# Reworking a nanobody against a LysR-family regulator

The target is transcriptional regulator LysR family homolog 4 from Gammaproteobacteria, in a sequence that may be only one domain of the protein.

Target sequence: MDKIRALIVFRRVVELGSFVAAADDLNLSKAAVSRNINELESYLGCPLINRTTRHLHITDNGQLYYQQVCNVLDALKNADQSVIESSHTLKGKLKISAPMSLGIVEINPIICAFMQEHPELTIDW

Starting nanobody, numbered sequentially: DVQLVESGGGLVQPGGSLRLSCAASESISNIISIAWYRQGPGEQRELVAVITSQGNIHYADSVKGRFTISRDNAKNMVYLLMSNLRPEDTAVYYCNRNDEEPWGQGTQVTVSS

Structure prediction before any mutation:
């Protein structure tokens, strides 16, 4: 499983409330979108999206996971951007605005690893 | 259960405009997303636009910039404003909540001079 791609697919399905719309937006087949969601749920051991014959439903775990996934994907994007800006130094302030303390807890291992590689950076929580 | 009924189709000249309506039999505030689809002669049904209960919108590339989807929860309506219509927009237009049976009868849009 490509976990980052599965997170991107999951986020978009939740945002659009539709497998078909997410597939169209990401230039994937509906089957590929479904497969990425199924693999992610299997990895986590719980359903994130229940699908009946007539309705798509985001589970309570799905809503909680969605909030964390948004924070993780935004943090990854910000990390990439700091390097792309062609700074000769990584000296600066990285601000992370998490709406809940749970977001900070889930992101911390990633941020900690990044900061160990770039000791000139500071994080404003 | 919730029934969605399409209306507002008709004959229009190229460059013209139409507004399609999707009337729901019950409140749409609990429906995460409602979408417009279309099916041209001899073609497969394709997505046109999606709007969510939170106001997120997605358009197919073929209609982006020309069509506008909106929803009115108080009236249980979803609208598709179609502008700068082209002959290739000729199709039966359907509204549906997740590309699932049953489909309504649709509303015919014909763009012809």
């Amino acid at each position: 499983m490509d976990k980052i791609r599965a997170l991107i697919v999951f986020r978009r399905v939740v945002e659009l409330g539709s497998f078909v719309a997410a597939a169209d937006d990401l230039n994937l087949s509906k089957a590929a979108v479904s497969r990425n969601i199924n693999e992610l749920e299997s990895y986590l051991g719980c359903p994130l999206i229940n699908r009946t014959t007539r309705h798509l439903h985001i589970t309570d775990n799905g809503q909680l996971y969605y909030q964390q996934v948004c924070n993780v994907l935004d943090a990854l994007k910000n990390a990439d951007q700091s390097v792309i800006e062609s700074s000769h130094t990584l000296k600066g302030k990285l601000k992370i605005s998490a709406p809940m303390s749970l977001g900070i807890v889930e992101i911390n291992p990633i941020i900690c690893a990044f900061m160990q590689e770039h000791p000139e950076l500071t994080i404003d929580w | 259960d919730v029934q969605l009924v399409e209306s507002g189709g008709g004959l229009v000249q190229p460059g013209g405009s139409l507004r399609l309506s999707c009337a729901a039999s019950e409140s749409i505030s609990n429906i995460i997303s409602i979408a417009w689809y279309r099916q041209g002669p001899g073609e497969q049904r394709e997505l046109v636009a999606v709007i969510t209960s939170q106001g997120n919108i997605h358009y197919a590339d073929s209609v982006k910039g020309r069509f506008t989807i909106s929803r009115d929860n108080a009236k249980n309506m979803v609208y598709l404003l179609m502008s700068n219509l082209r002959p290739e927009d000729t199709a039966v237009y359907y509204c549906n909540r997740n590309d699932e049976e049953p489909w309504g009868q649709g509303t015919q849009v014909t763009v012809s001079s």

Every structure and every binding outcome here is computed from a modelled interface, not measured.

## I32→L + N56→R

The first candidate changes I32 in CDR1 to leucine and N56 in CDR2 to arginine. It is predicted to bind better than the starting design. I32 only grazes the target's G17, L56 and I58, while L32 sits firmly against G17. N56 uses its side chain to hydrogen-bond the backbone of the target's E15; R56 instead lies against E15, where its positive charge probably suits the acidic residue. The two changes come together, so neither can claim the gain. Both are carried forward in the new incumbent.

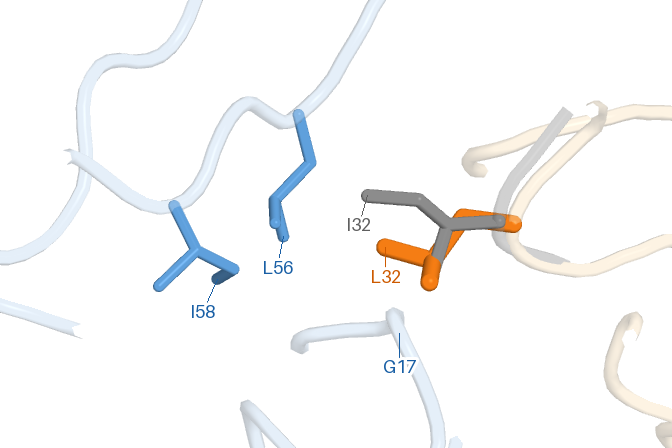
I32→L beside the target's G17, L56 and I58, with the old side chain in gray, the new one in orange and the target's residues in blue. These views use one predicted model apiece and draw its polar contacts as dashes; a bond that most other predictions lack is treated as absent in the text.

## R56→K + D99→F + P102→A

This candidate changes R56 to lysine and, in CDR3, D99 to phenylalanine and P102 to alanine. It is expected to be a much weaker binder than the incumbent, which stays. The model gives no trustworthy placement for the new side chains, so only the old contacts can be read. D99 rests on the target's V20 and forms a salt bridge with its K30. Phenylalanine has no charge to offer K30, which may be part of the problem, though the three changes are not separated.

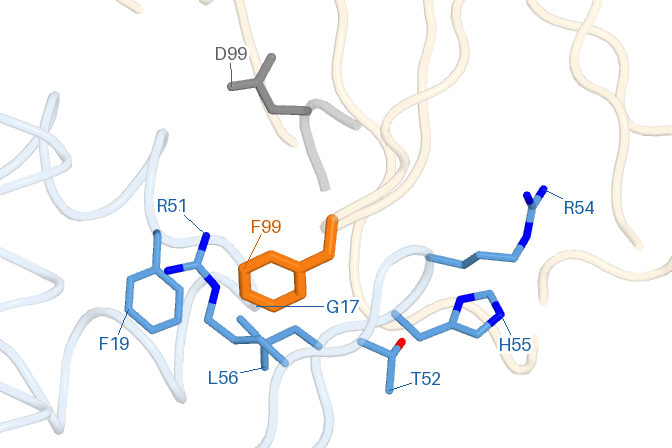
D99→F laid onto the earlier design's pose, near the target's G17, F19, R51, R54, H55 and L56.

## L32→M + S33→N + P102→T

Here two CDR1 neighbors change, L32 to methionine and S33 to asparagine, along with P102 to threonine in CDR3. The calculation strongly disfavors the candidate, and the incumbent remains. S33 is a small residue lying against the target's G17, with its side chain hydrogen-bonded to that glycine's backbone. Asparagine is also polar but larger, so crowding is a plausible reason. The modelled pose is too uncertain to confirm it, and the other two changes may contribute.

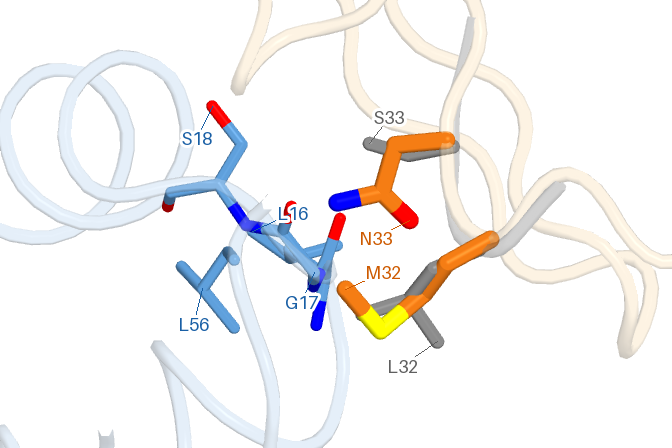
L32→M and S33→N laid onto the earlier design's pose, near the target's L16, G17, S18 and L56.

## Y59→P + N98→P

Two prolines go in, replacing Y59 in CDR2 and N98 in CDR3. The candidate falls far behind in the prediction, so the incumbent is kept. Y59 has only a glancing contact with the target's D24. N98 does more, its side chain hydrogen-bonding the backbone of the target's R54. Proline's side chain cannot make such a bond, a likely cost, although the pair was not tested separately and the new pose is unreliable.

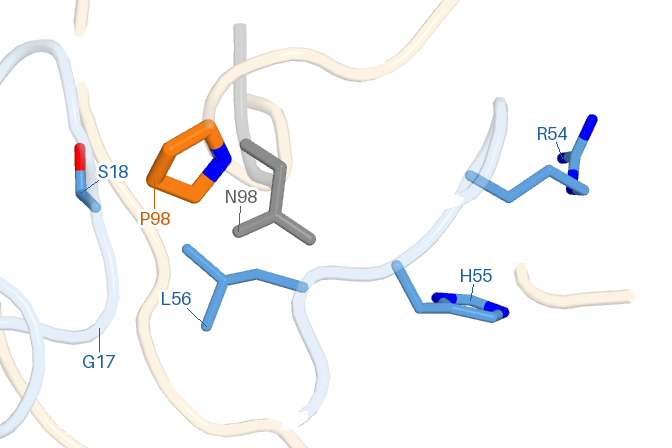
N98→P laid onto the earlier design's pose, near the target's G17, S18, R54, H55 and L56.

## E100→L + P102→D

Both changes are in CDR3: E100 becomes leucine and P102 becomes aspartate. This candidate is predicted to bind worse than the incumbent, which holds its place. In the incumbent, E100 lightly touches the target's R54 and H55, and P102 lightly touches R54. Such slight contacts do not explain the result, and the model cannot place the replacements with confidence.

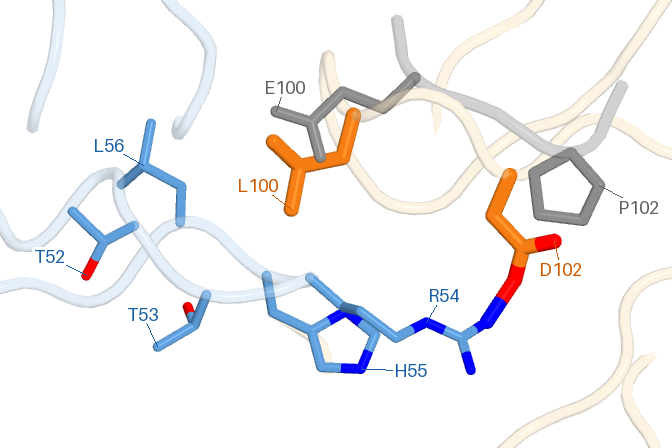
E100→L and P102→D near the target's T52, T53, R54, H55 and L56.

## S33→H + R56→N

S33 in CDR1 becomes histidine, and R56 in CDR2 returns to the asparagine of the starting design. The candidate is expected to be a far weaker binder, and nothing is carried forward. S33 combines close packing on the target's G17 with a hydrogen bond to its backbone, while R56 lies against E15. Histidine is much bulkier than serine and may not fit so close to G17. That remains tentative, because R56 changes too and the pose is not dependable.

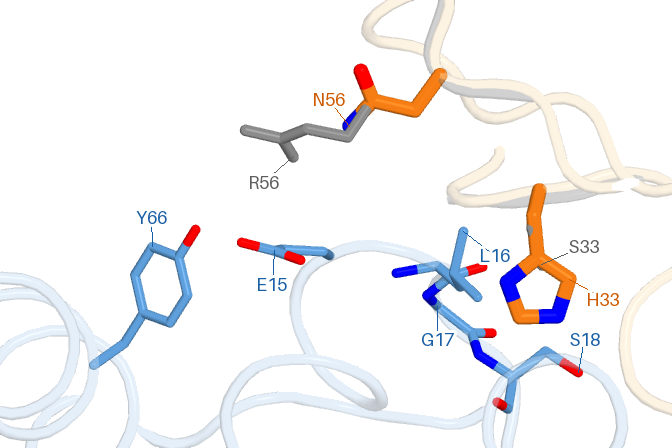
S33→H and R56→N laid onto the earlier design's pose, near the target's E15, L16, G17 and S18.

## V50→R + R56→V + N98→M

Charge moves within CDR2 as V50 becomes arginine and R56 becomes valine; in CDR3, N98 becomes methionine. The prediction places this candidate well behind the incumbent, which stays. V50 is a greasy side chain resting on the target's small A21, R56 rests on E15, and N98 hydrogen-bonds the backbone of R54. A large charged arginine looks poorly matched to A21. Still, three contacts are disturbed at once, and no reliable pose shows which matters most.

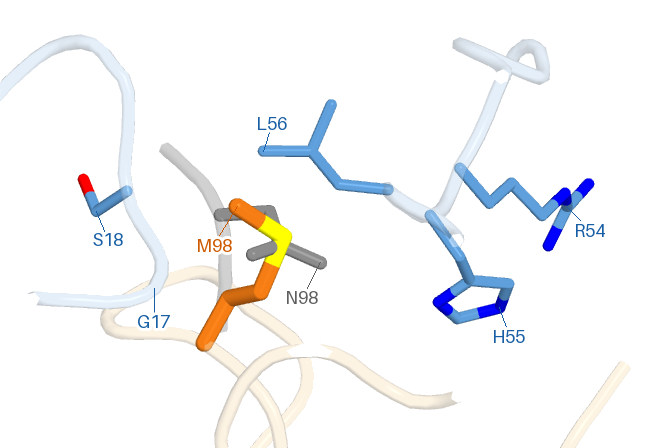
N98→M near the target's G17, S18, R54, H55 and L56.

## L32→M + Y59→H + E100→N

One change falls in each CDR: L32 to methionine, Y59 to histidine and E100 to asparagine. The candidate is predicted to bind about as well as the incumbent, so the incumbent is retained. M32 keeps the packing on the target's G17 and adds L56. H59 touches D24 as lightly as tyrosine did. N100 gains a side-chain hydrogen bond to the backbone of R54, where E100 made only slight contact. Asparagine's polarity may offset its lost charge, but the changes are judged only as a set.

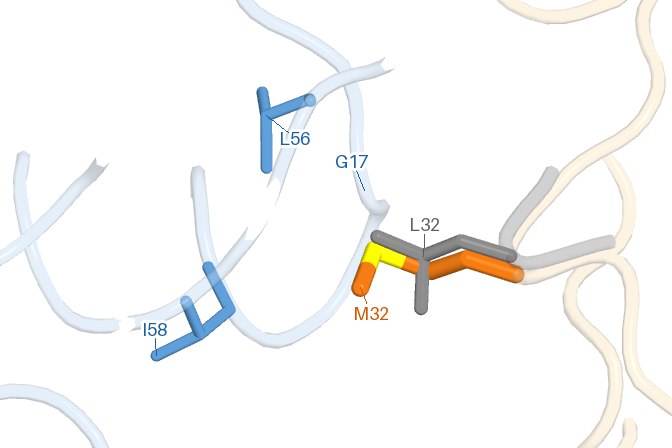
L32→M near the target's G17, L56 and I58.

## P102→T

A single change replaces P102 in CDR3 with threonine. It is expected to hurt binding, and the incumbent keeps its proline. Because this change stands alone, the predicted loss belongs to it. The contacts do not say why: P102 merely brushes the target's R54, and threonine's position is modelled without confidence.

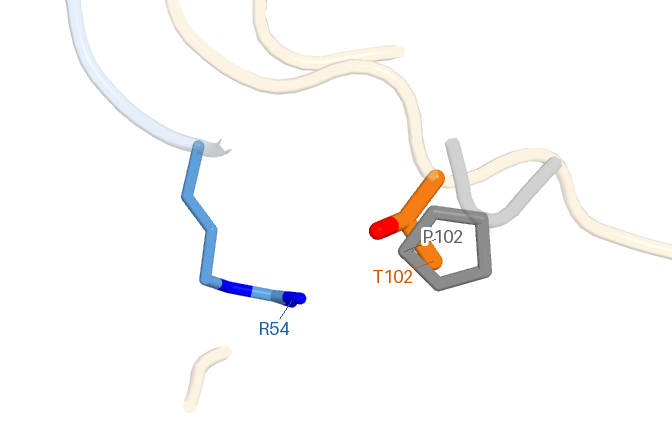
P102→T laid onto the earlier design's pose, near the target's R54.

## N98→W + D99→G

Neighboring CDR3 residues change here, N98 to tryptophan and D99 to glycine. The calculation disfavors the candidate by a large margin, leaving the incumbent in place. N98 holds the backbone of the target's R54 through a hydrogen bond, and D99 combines packing on V20 with a salt bridge to K30. Glycine has no side chain to supply that negative charge, a probable loss. Tryptophan's share is unknown, as the pose is not reliable.

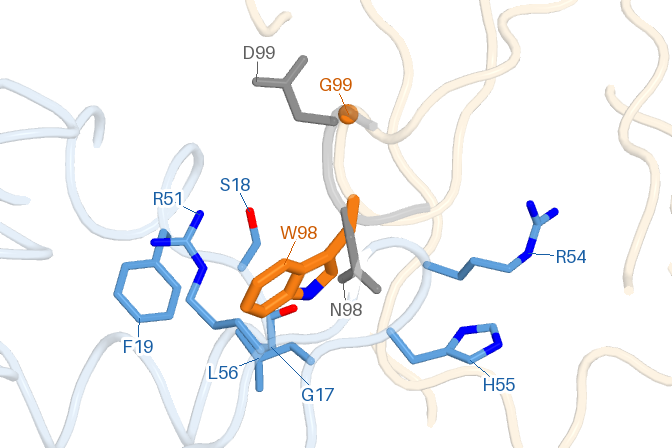
N98→W and D99→G laid onto the earlier design's pose, near the target's F19, R51, R54, H55 and L56.

## L32→G + D99→N + E100→R

L32 becomes glycine in CDR1, while in CDR3 D99 becomes asparagine and E100 becomes arginine. This candidate is predicted to bind much worse, and the incumbent stands. L32's packing on the target's G17 needs a side chain that glycine lacks. D99→N is instructive: asparagine is close to aspartate in size but neutral, so it cannot keep the salt bridge with K30. The model does not place the new residues securely, and the blame cannot be divided.

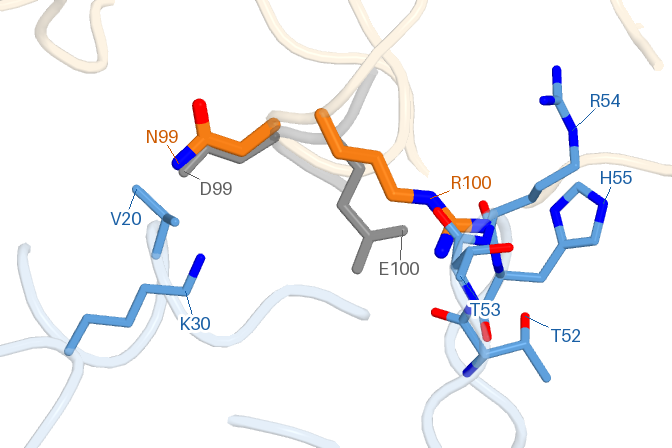
D99→N and E100→R laid onto the earlier design's pose, near the target's V20, K30, R54 and H55.

## I57→T + R97→K + N98→D

I57 in CDR2 becomes threonine, and in CDR3 R97 becomes lysine and N98 becomes aspartate. The candidate comes out ahead in the prediction and becomes the incumbent, carrying all three changes. Position 57 has no steady target contact before or after. R97 packs on and hydrogen-bonds the target's H55, whereas K97 packs on R54. N98's hydrogen bond to the R54 backbone gives way to a salt bridge between D98 and R51, a natural match of opposite charges. Elsewhere, L32 now reaches L56 and E100 pairs with K30, though R56 sits near the like-charged R12. The gain belongs to the set.

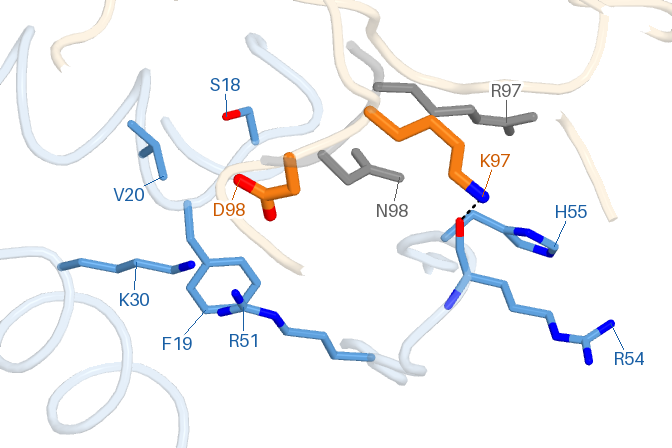
N98→D and R97→K near the target's K30, R51, R54 and H55.

## T52→R + D98→Q + D99→V

T52 in CDR2 becomes arginine, and the adjacent CDR3 acids D98 and D99 become glutamine and valine. The candidate is expected to be a far weaker binder, so the incumbent remains. T52 packs on the target's L16, D98 pairs with R51, and D99 packs on V20. Glutamine is polar but uncharged, so it cannot maintain the salt bridge with R51. The pose is again unreliable, and the three effects cannot be separated.

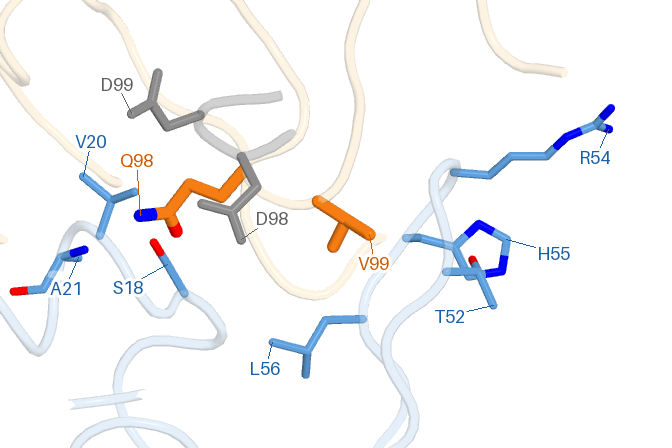
D98→Q and D99→V laid onto the earlier design's pose, near the target's S18, V20, A21, R54 and L56.

## T52→S

Only T52 in CDR2 changes, to serine. The calculation favors this candidate, and S52 enters the new incumbent. Serine still packs on the target's L16. Around it, Y37 now packs on V20, R56 forms a salt bridge with E15, and H58 packs on D24, while E100 loses its salt bridges with K30 and R51. Serine is slightly smaller than threonine, which may let the neighboring residues settle closer, but that is an inference.

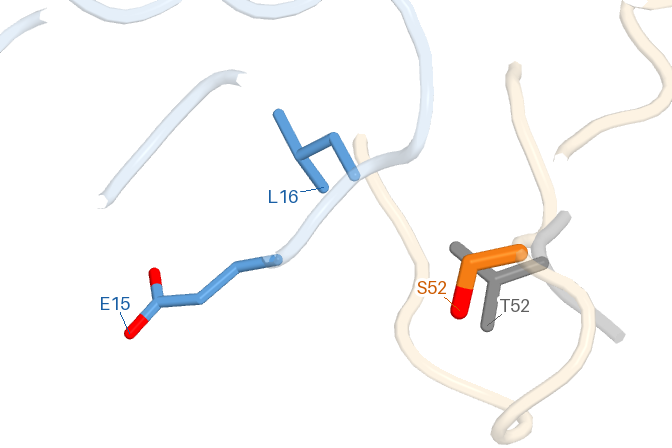
T52→S near the target's E15 and L16.

## S53→N + E101→D + P102→W

S53 in CDR2 becomes asparagine, and in CDR3 E101 becomes aspartate and P102 becomes tryptophan. The candidate is predicted to bind better, and all three changes are kept in the new incumbent. The direct contacts explain little: binder residues N53 and W102 have no steady target contact, and D101 only skims the target's T53. The one notable gain is at D99, which now packs on L56. Any benefit may be indirect, and it cannot be assigned to one change.

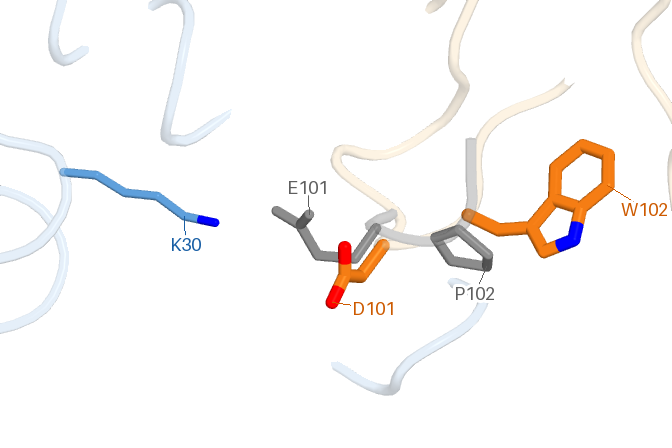
E101→D and P102→W near the target's K30.

## K97→N + E100→F

In CDR3, K97 becomes asparagine and E100 becomes phenylalanine. The candidate falls far behind in the prediction, and the incumbent is kept. N97 preserves the side-chain hydrogen bond to the backbone of the target's R54, but F100 loses E100's packing on R54. Nearby, D98 loses H55 and L56, and D99 loses its hydrogen bond to S18; new packing by D1 on R54 does not compensate. Phenylalanine offers R54 neither charge nor a hydrogen bond, a likely weakness, though both changes are in play.

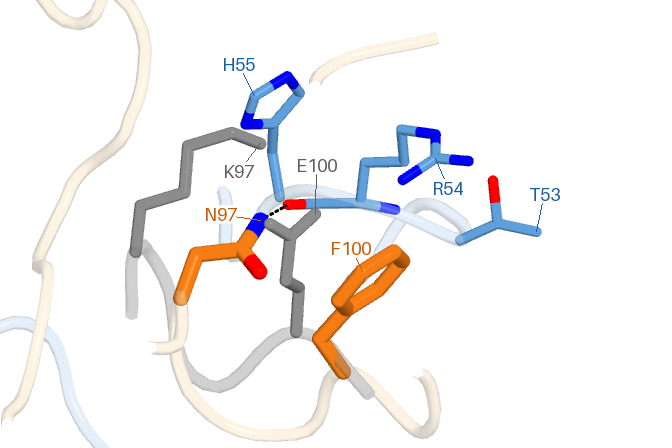
E100→F and K97→N near the target's T53, R54 and H55.

## K97→L

K97 alone becomes leucine. This is expected to hurt binding badly, and the incumbent retains lysine. L97 packs on the target's H55 but gives up the hydrogen bond to the R54 backbone, which its hydrocarbon side chain cannot make. D98 shifts from H55 and L56 to S18 and F19, and Y37 loses V20. Here the predicted loss does belong to the single change.

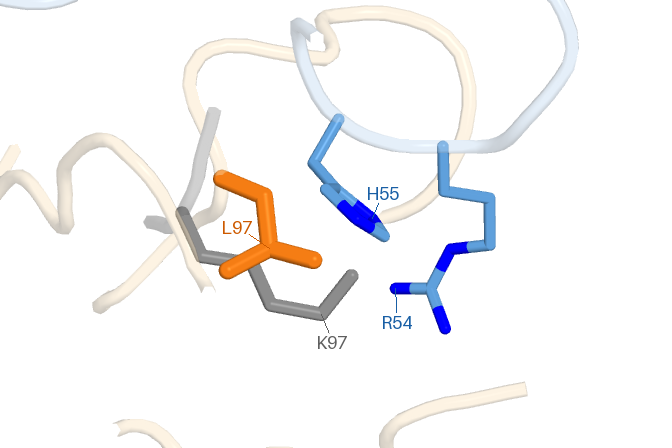
K97→L near the target's R54 and H55.

## The overall best

The best design is the candidate that introduced S53→N + E101→D + P102→W on top of the earlier accepted changes. It is predicted to bind far better than the starting nanobody.

Final nanobody: DVQLVESGGGLVQPGGSLRLSCAASESISNILSIAWYRQGPGEQRELVAVISNQGRTHYADSVKGRFTISRDNAKNMVYLLMSNLRPEDTAVYYCNKDDEDWWGQGTQVTVSS

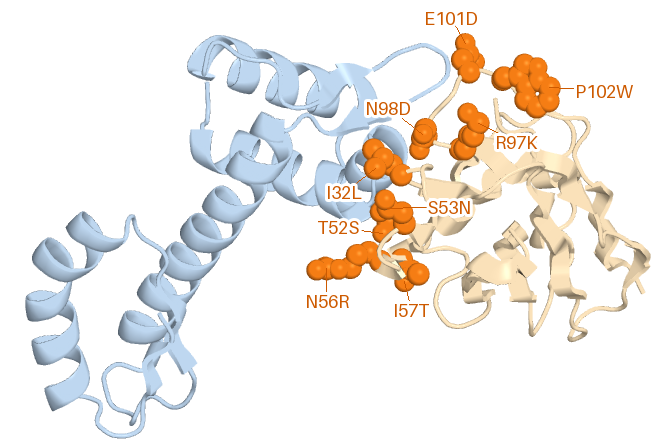
The whole final complex, with the target in pale blue, the binder in pale orange and the side chains that differ from the start as orange spheres.

## What this target wants from a binder

The predictions favor a small polar residue at 33, beside the target's G17; both larger replacements fell far behind, though always in company. At 32, leucine or methionine can pack on G17 and L56. At 52, serine is favored over threonine against L16. V50 suits A21, and R56 suits acidic E15, but neither was isolated. H58, never varied, contacts D24 and D25 throughout.

In CDR3, keep a side chain at 97 that can hydrogen-bond the R54 backbone: leucine clearly hurts in the prediction. Aspartates at 98 and 99 suit a surface containing R51 and K30, and every uncharged replacement for D99 accompanied a large predicted loss. At 100, glutamate serves well and asparagine may be tolerated, while phenylalanine looks risky. Position 102 depends on context: threonine alone hurt, yet tryptophan belonged to a favored set.

Avoid bulk beside G17, and avoid giving up the acidic charge at 98 and 99.